The target is 7,8-dihydroneopterin aldolase from Sphingobacteriaceae.

Target sequence: MSVIKRKIALEEVKFNAPIGFFEEERILKNNFLFSAYVSYTLHHQQDTDNLDHTVDYSKLYDIAKNHFSKEAKLLEHVAHGILDDILAAYPFLAYINIQIKKLNPPIQAEIKNSLVELTYQAEHV

Starting minibinder sequence: GSERERKYEELMAFARALLKNFVDYPQEDLRNANGKRTRAGVRAEYADKLRRILASFRRRAAAI

Predicted complex (target, then binder):
């Protein structure tokens, strides 16, 4: 039986958010780019225009916005929270990849961004 | 000693980098008088943020 892998994504959504290890960073806020890539399989020739078997990227955005609106020290914590909420909303997902870039980190060097990436892979489909 | 001097230099380097970002990159709502924000209100928010940051840096420097 043939299967189709479907990928749905939000790429490089901008957030200005109170996330940073140091208090001064949370007061001034940092700038971030958020991306999420999700995948799942269609096991047979299903109706491809069926809303029950898709991911609403407006929902992905709302999940991310909620987590970026809260103070946090570690960007990894923010990424884990977003991952958990995406999986809770869409438990059928086989794969979730979250990338968060922190722009212009406060280091005296020419650094465009730092990166935190989380990858979730379902054990069996 | 030299370890305290190095920690102090690291703190000052961080402070310079952070403040440069604050100056160089416009804060989303701090640069615009959109809606109910006035130029005087924006200036007051800037002053408050700077005061809070300086207090925070002073606490960290004292811990060295």
């Amino acid at each position: 039986m043939s299967v189709i892998k479907r990928k749905i994504a939000l790429e490089e959504v901008k957030f200005n958010a109170p996330i940073g290890f140091f208090e001064e960073e949370r007061i001034l806020k940092n700038n971030f780019l958020f991306s999420a890539y999700v995948s799942y399989t269609l096991h047979h020739q299903q109706d491809t225009d069926n809303l029950d078997h898709t991911v609403d990227y407006s929902k992905l955005y709302d999940i991310a916005k909620n987590h970026f609106s809260k103070e946090a020290k570690l960007l990894e914590h923010v990424a884990h929270g977003i991952l958990d909420d995406i999986l809770a909303a869409y438990p059928f997902l086989a794969y979730i990849n979250i990338q968060i870039k922190k722009l212009n980190p406060p280091i005296q060097a020419e650094i465009k961004n730092s990166l935190v990436e989380l990858t979730y892979q379902a054990e069996h489909v | 000693g030299s370890e305290r001097e190095r920690k102090y230099e690291e703190l000052m380097a961080f402070a310079r980098a952070l403040l440069k970002n604050f100056v160089d990159y416009p804060q989303e709502d701090l640069r615009n008088a959109n809606g109910k924000r006035t130029r005087a209100g924006v200036r007051a928010e800037y002053a408050d943020k700077l005061r809070r940051i300086l207090a925070s840096f002073r606490r960290r420097a004292a811990a060295i």

All structures and effects described here are computed rather than measured, with each effect reflecting how a predictive model rates the interface.

## Step 1: L18A, N21M and K49L

The starting design is the first template, meaning the best design so far, against which a variant is compared. Combining L18A, N21M and K49L has a large negative predicted effect, and none of them is kept. In the template, L18 on the binder's first helix rests against target E24, L28 and P106, while N21 hydrogen-bonds to the backbone of target N104. K49, on the second helix, lies against target I27 and L28. The variant cannot be placed reliably on the target. Lost packing or a lost hydrogen bond could be responsible, but the three substitutions cannot be judged separately.

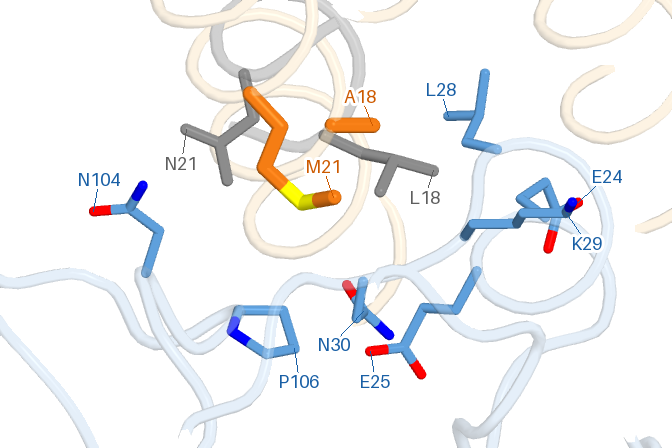
N21M and L18A, with old side chains in gray, new ones in orange, and target residues, including E24, L28, N104 and P106, in blue. In every panel, a dashed line is a polar contact in that particular model; the text counts only contacts that most of the models share.

## Step 2: F57N

With F57N, predicted affinity is much lower, so the template stands. F57 sits on the binder's second helix against target E24, and its replacement leaves no dependable binding geometry. Although glutamate ends in a charged group, its methylenes offer a surface for nonpolar packing, which a small, polar asparagine probably covers poorly.

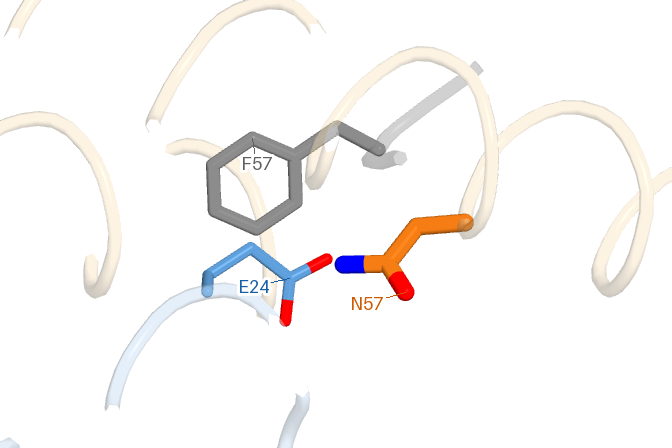
F57N beside target E24, with the variant laid onto the template's pose.

## Step 3: F14L

F14L leaves the modelled interaction about as strong as before and is not adopted. Leucine at this first-helix position reaches the same target residues as phenylalanine: F22, E24, E25 and P106. Nearby, binder R16 and N21 lose their hydrogen bonds and A17 loses target I107, while binder E10, A13 and K20 gain contacts with target F22, I107 and N104, respectively. An aliphatic side chain seems able to stand in for the aromatic ring.

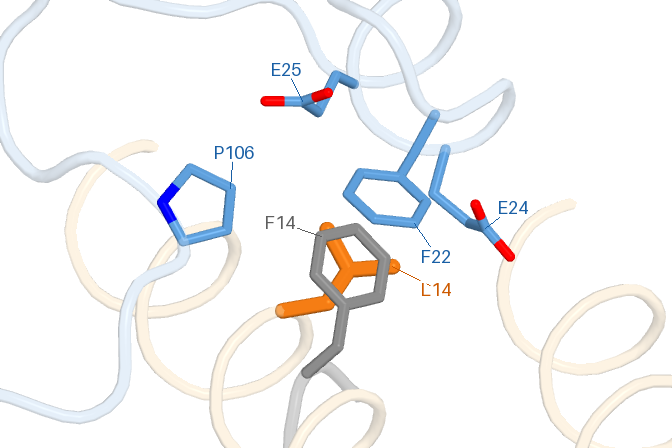
F14L among target F22, E24, E25 and P106.

## Step 4: L18I

The predicted effect of L18I is neutral, and the template keeps its leucine. Isoleucine still touches target E24 and P106 but exchanges target L28 for E25. Binder F14 loses contact with target E25 and P106, binder R16 loses its hydrogen bond to target Q108, and binder Y25 picks up target N31. Moving the branch point of an equally large hydrophobic side chain apparently redistributes packing without improving it.

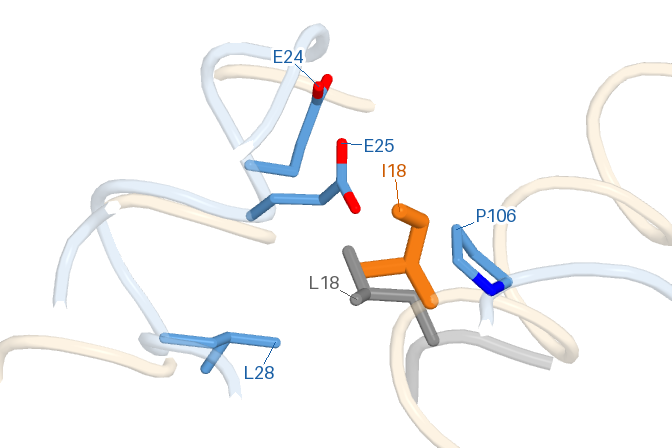
L18I with target E24, E25, L28 and P106.

## Step 5: A13S

Predicted affinity is essentially unchanged by A13S, which is not carried forward. On the first helix, alanine lies against target Q108, whereas serine uses its hydroxyl to form a hydrogen bond there. Binder Q27 also gains contact with target L28, and binder Y25 loses its hydrogen bond to target N104. Together, these exchanges bring no evident advantage.

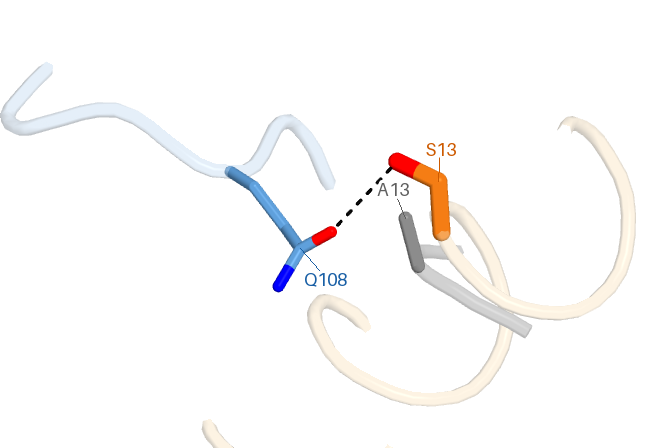
A13S next to target Q108.

## Step 6: R60E

The R60E variant is expected to be a far weaker binder and is set aside. R60, near the end of the second helix, lies against target F22 and forms a salt bridge with target E24. With glutamate, the complex has no well-defined arrangement. The likely cause is that charge reversal both removes the salt bridge and brings a negative charge close to the target's acidic run of E23, E24 and E25.

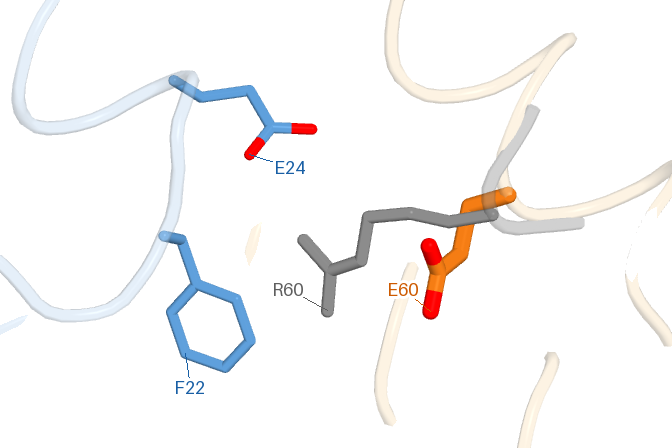
R60E with target F22 and E24.

## Step 7: S56H

The modelled interaction gets weaker with S56H, so serine stays. From the second helix, S56 hydrogen-bonds to target E23 and E24 and fits closely against the latter. The variant's placement is too uncertain to assign new contacts. Histidine can also form hydrogen bonds, but its bulky ring probably cannot reproduce the short-range geometry of the serine hydroxyl.

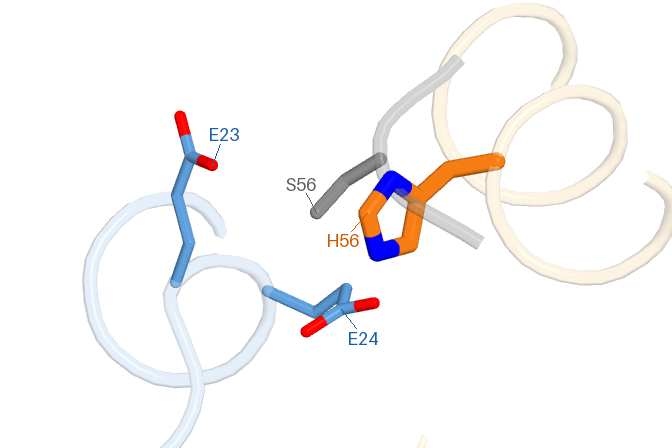
S56H beside target E23 and E24.

## Step 8: E28Q

E28Q makes no appreciable difference to predicted affinity and is not retained. Binder E28, on the first helix, only grazes target N16, and glutamine finds no consistent partner. Elsewhere, binder A13 loses its contact with target Q108. The charge at this peripheral position appears to matter little.

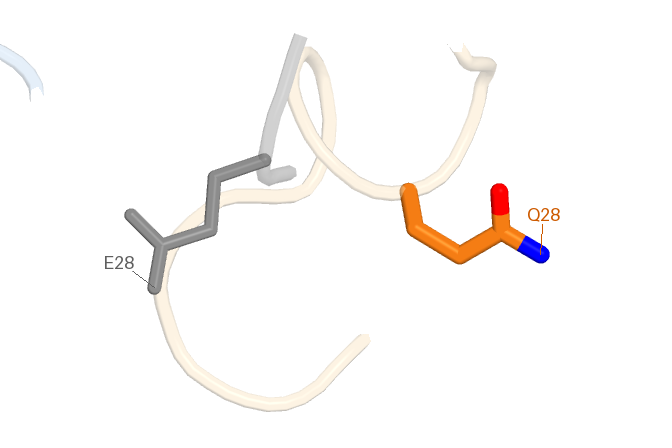
E28Q, with the old binder laid onto the new pose and no target residue near enough to draw.

## Step 9: L18S

For L18S the predicted effect is negative, and the template is unchanged. Leucine spans target E24, L28 and P106, while the serine variant yields no trustworthy model of the complex. Since isoleucine is tolerated here, position 18 seems to need hydrophobic bulk. The loss in step 1, which includes alanine at this position, agrees with that reading without proving it.

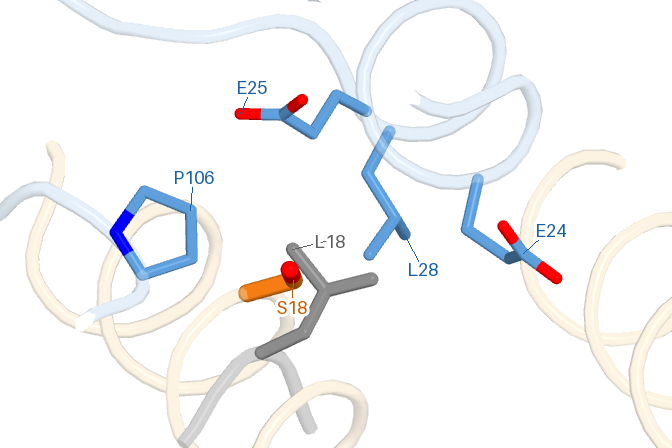
L18S among target E24, E25, L28 and P106.

## Step 10: Y25F

The Y25F variant is expected to bind about as well as the template, which keeps its tyrosine. On the first helix, Y25 both touches target N104 and hydrogen-bonds to it. Phenylalanine preserves the packing but lacks the hydroxyl, suggesting that this hydrogen bond contributes little, perhaps because water can satisfy the same groups.

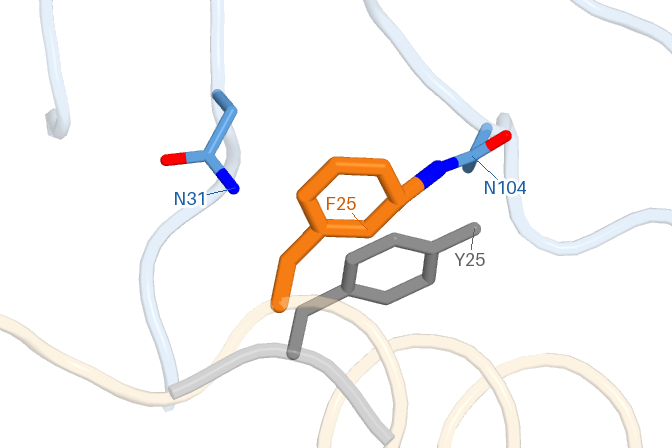
Y25F with target N31 and N104.

## Step 11: D24N, N34T and F57L

Together, D24N, N34T and F57L give much higher predicted affinity, and this variant becomes the template. Neither binder position 24, on the first helix, nor 34, in the loop, has a persistent target contact before or after. L57 rests against target E24, as phenylalanine does. Binder Y25 moves from target N104 to L28, and binder K49 gains a hydrogen bond to the backbone of that same leucine.

Unlike the asparagine of step 2, leucine keeps position 57 hydrophobic. It is the only one of the three new residues in contact with the target, but that is insufficient to credit it with the gain, since the others could affect the binder's shape.

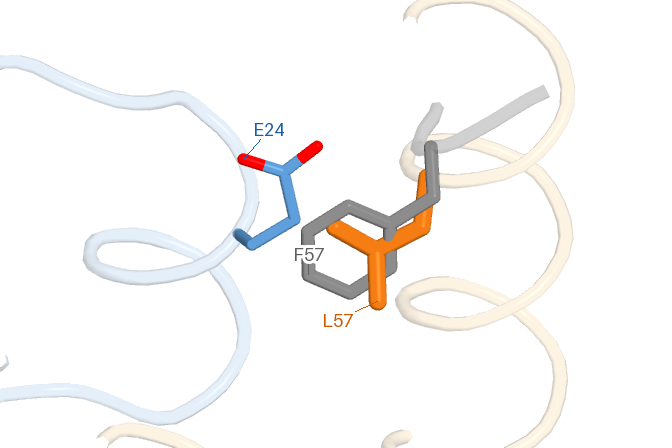
F57L beside target E24.

## Step 12: F22V

With F22V the modelled interaction gets stronger, and valine joins the template. Both side chains at this position on the binder's first helix contact target L28. After the substitution, binder Y46 and K49 gain packing against that leucine as well. The smaller valine may leave room for these neighbours to close around it while preserving a nonpolar contact of its own.

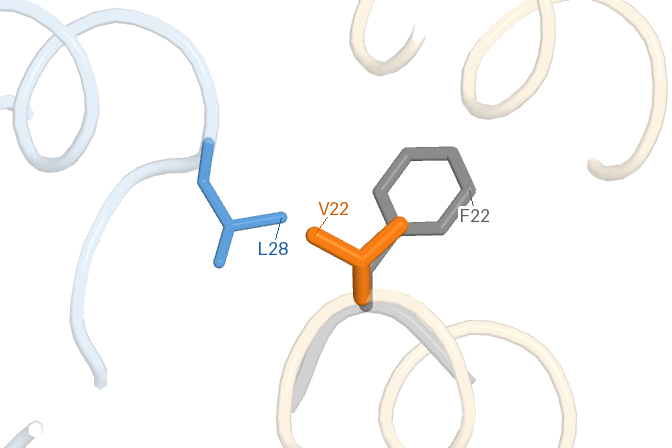
Binder substitution F22V next to target L28.

## Step 13: L18I

On the updated template, L18I has a neutral predicted effect and is again left out. Leucine now contacts target E24, E25, L28 and P106, of which isoleucine retains E25 and L28. Binder A17 also loses contact with target Q108. As in step 4, the position appears to accept either hydrophobic isomer, even though the detailed contacts differ.

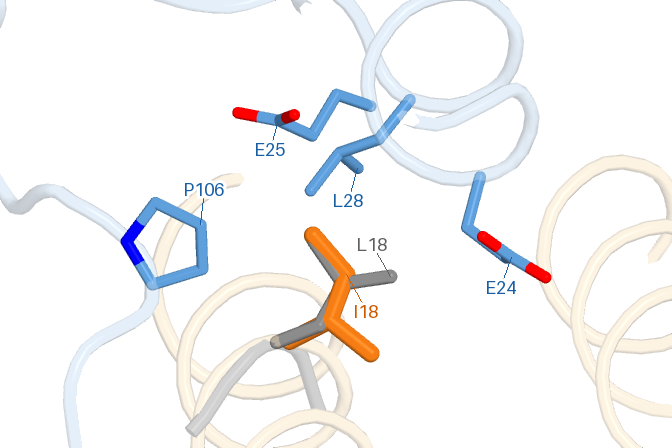
L18I alongside target E24, E25, L28 and P106.

## Step 14: A17L

A17L makes the modelled interaction much weaker, so alanine is retained. Either residue, projecting from the first helix, touches P106, I107 and Q108 in a target loop. With leucine, however, binder R16 loses its packing against target Q108, and binder L18 no longer reaches target P106. A plausible explanation is that alanine lets the helix sit close to the loop, whereas a larger side chain props the two apart.

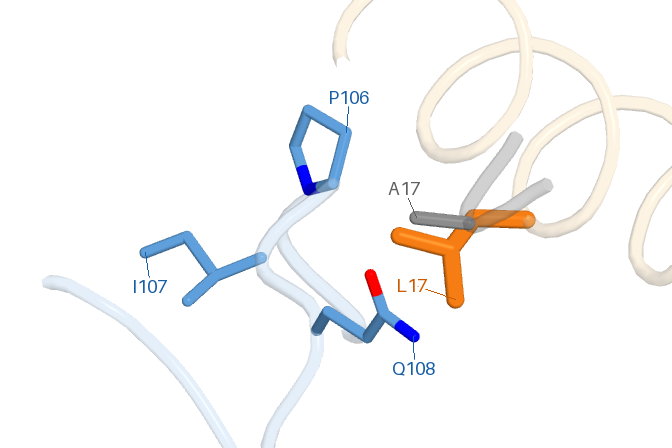
A17L facing target P106, I107 and Q108.

## Step 15: P26Y

The predicted effect of P26Y is positive, and the substitution enters the template. Neither residue at this first-helix position engages the target consistently. Binder Y25 regains its hydrogen bond to target N104, while binder Y46 loses contact with target L28. These contacts do not readily explain the gain, particularly as that bond seems dispensable in step 10. Proline lacks the backbone amide hydrogen used in helical hydrogen bonding, so replacing it may give the helix a more favorable shape.

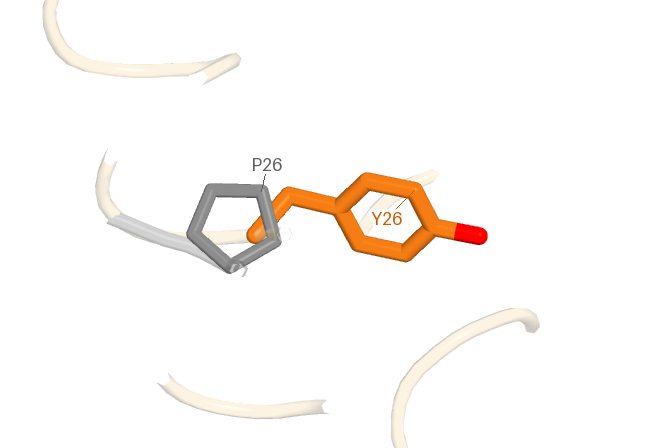
P26Y, with no target residue close enough to be drawn.

## Step 16: A13E

Predicted affinity stays level with A13E, and the template keeps alanine. Glutamate lies against target Q108 just as alanine does, while binder Y25 loses its hydrogen bond to target N104. Taken with A13S, this suggests that position 13 accommodates some variation in size and polarity.

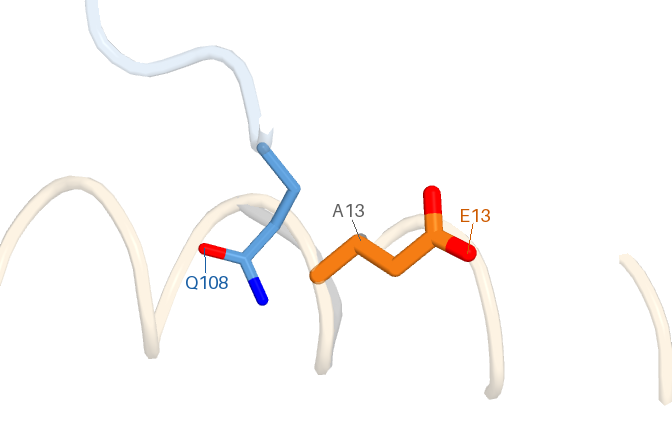
A13E beside target Q108.

## Step 17: L57F

The reversion L57F leaves the modelled interaction about the same, so leucine remains. Both residues contact target E24, and a new salt bridge between binder E28 and target K14 brings no clear net benefit. The two hydrophobic side chains therefore look interchangeable in this template. That casts doubt on F57L as the sole source of the gain in step 11, although the surrounding sequence has since changed.

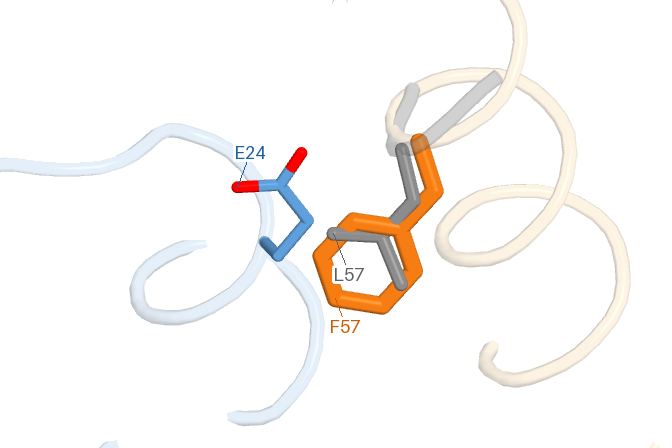
L57F next to target E24.

## Step 18: I53K

With I53K, the design is expected to be a much weaker binder, and the substitution is discarded. I53 projects from the second helix onto target E24, I27 and L28, while the lysine variant has no reliably predicted position on the target. Lysine might seem a suitable partner for the glutamate, but placing its charge against the two hydrophobic residues probably costs more than such a pairing could return.

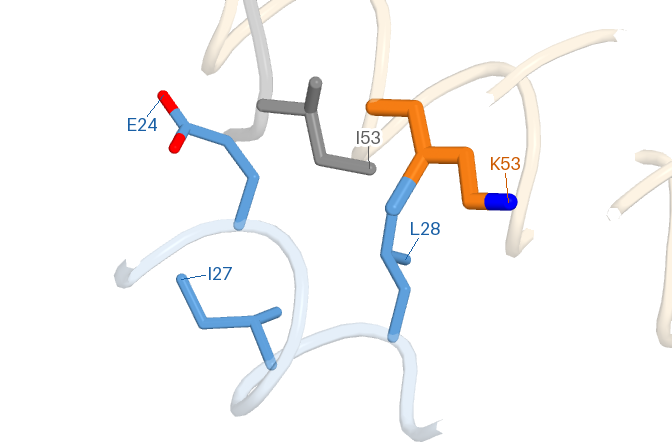
I53K among target E24, I27 and L28.

## The resulting design and the target's preferences

The best design overall is the template established in step 15. It carries F22V, D24N, P26Y, N34T and F57L, and its predicted affinity is much higher than that of the starting design, with a confidently modelled interface.

Final minibinder sequence: GSERERKYEELMAFARALLKNVVNYYQEDLRNATGKRTRAGVRAEYADKLRRILASLRRRAAAI

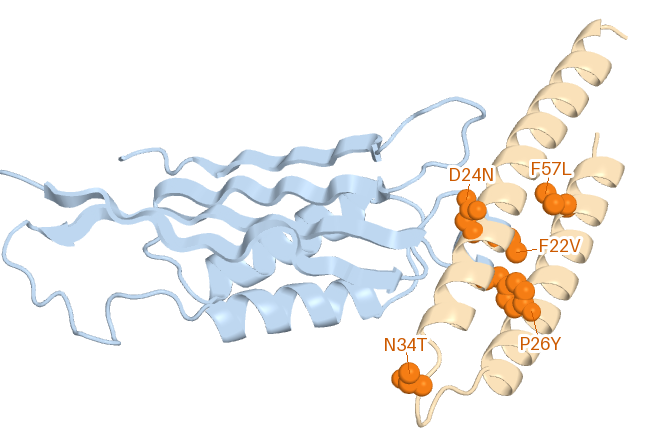
The whole final complex, with the target in pale blue, the binder in pale orange, and side chains that differ from the start as orange spheres.

The predictions favor a binder that covers target F22, E24, I27, L28 and P106 with hydrophobic side chains, supplied here by binder positions 14, 18, 22, 53 and 57. Phenylalanine and leucine serve similarly at 14 and 57, as do leucine and isoleucine at 18. Valine is preferred to phenylalanine at 22, and isoleucine suits 53. The polar or charged replacements tried at 18, 53 and 57 all lower predicted affinity.

Opposite target E23 and E24, the predictions favor a small hydrogen-bonding residue and positive charge, as in binder S56 and R60. Histidine at 56 and glutamate at 60 are best avoided. Binder R59 adds a salt bridge to target E23, although its contribution is untested.

Along the target loop from N104 to Q108, the modelled fit favors a small residue at binder position 17, where alanine does far better than leucine. Binder R16 and N21 hydrogen-bond to this loop, and K49 to the backbone of target L28, but no step isolates their roles. Binder positions 13 and 28 tolerate the substitutions tried, and the hydroxyl of Y25 appears optional. Away from direct contact, the predictions favor tyrosine over proline at binder position 26, possibly because it helps the first helix present its side chains to the target.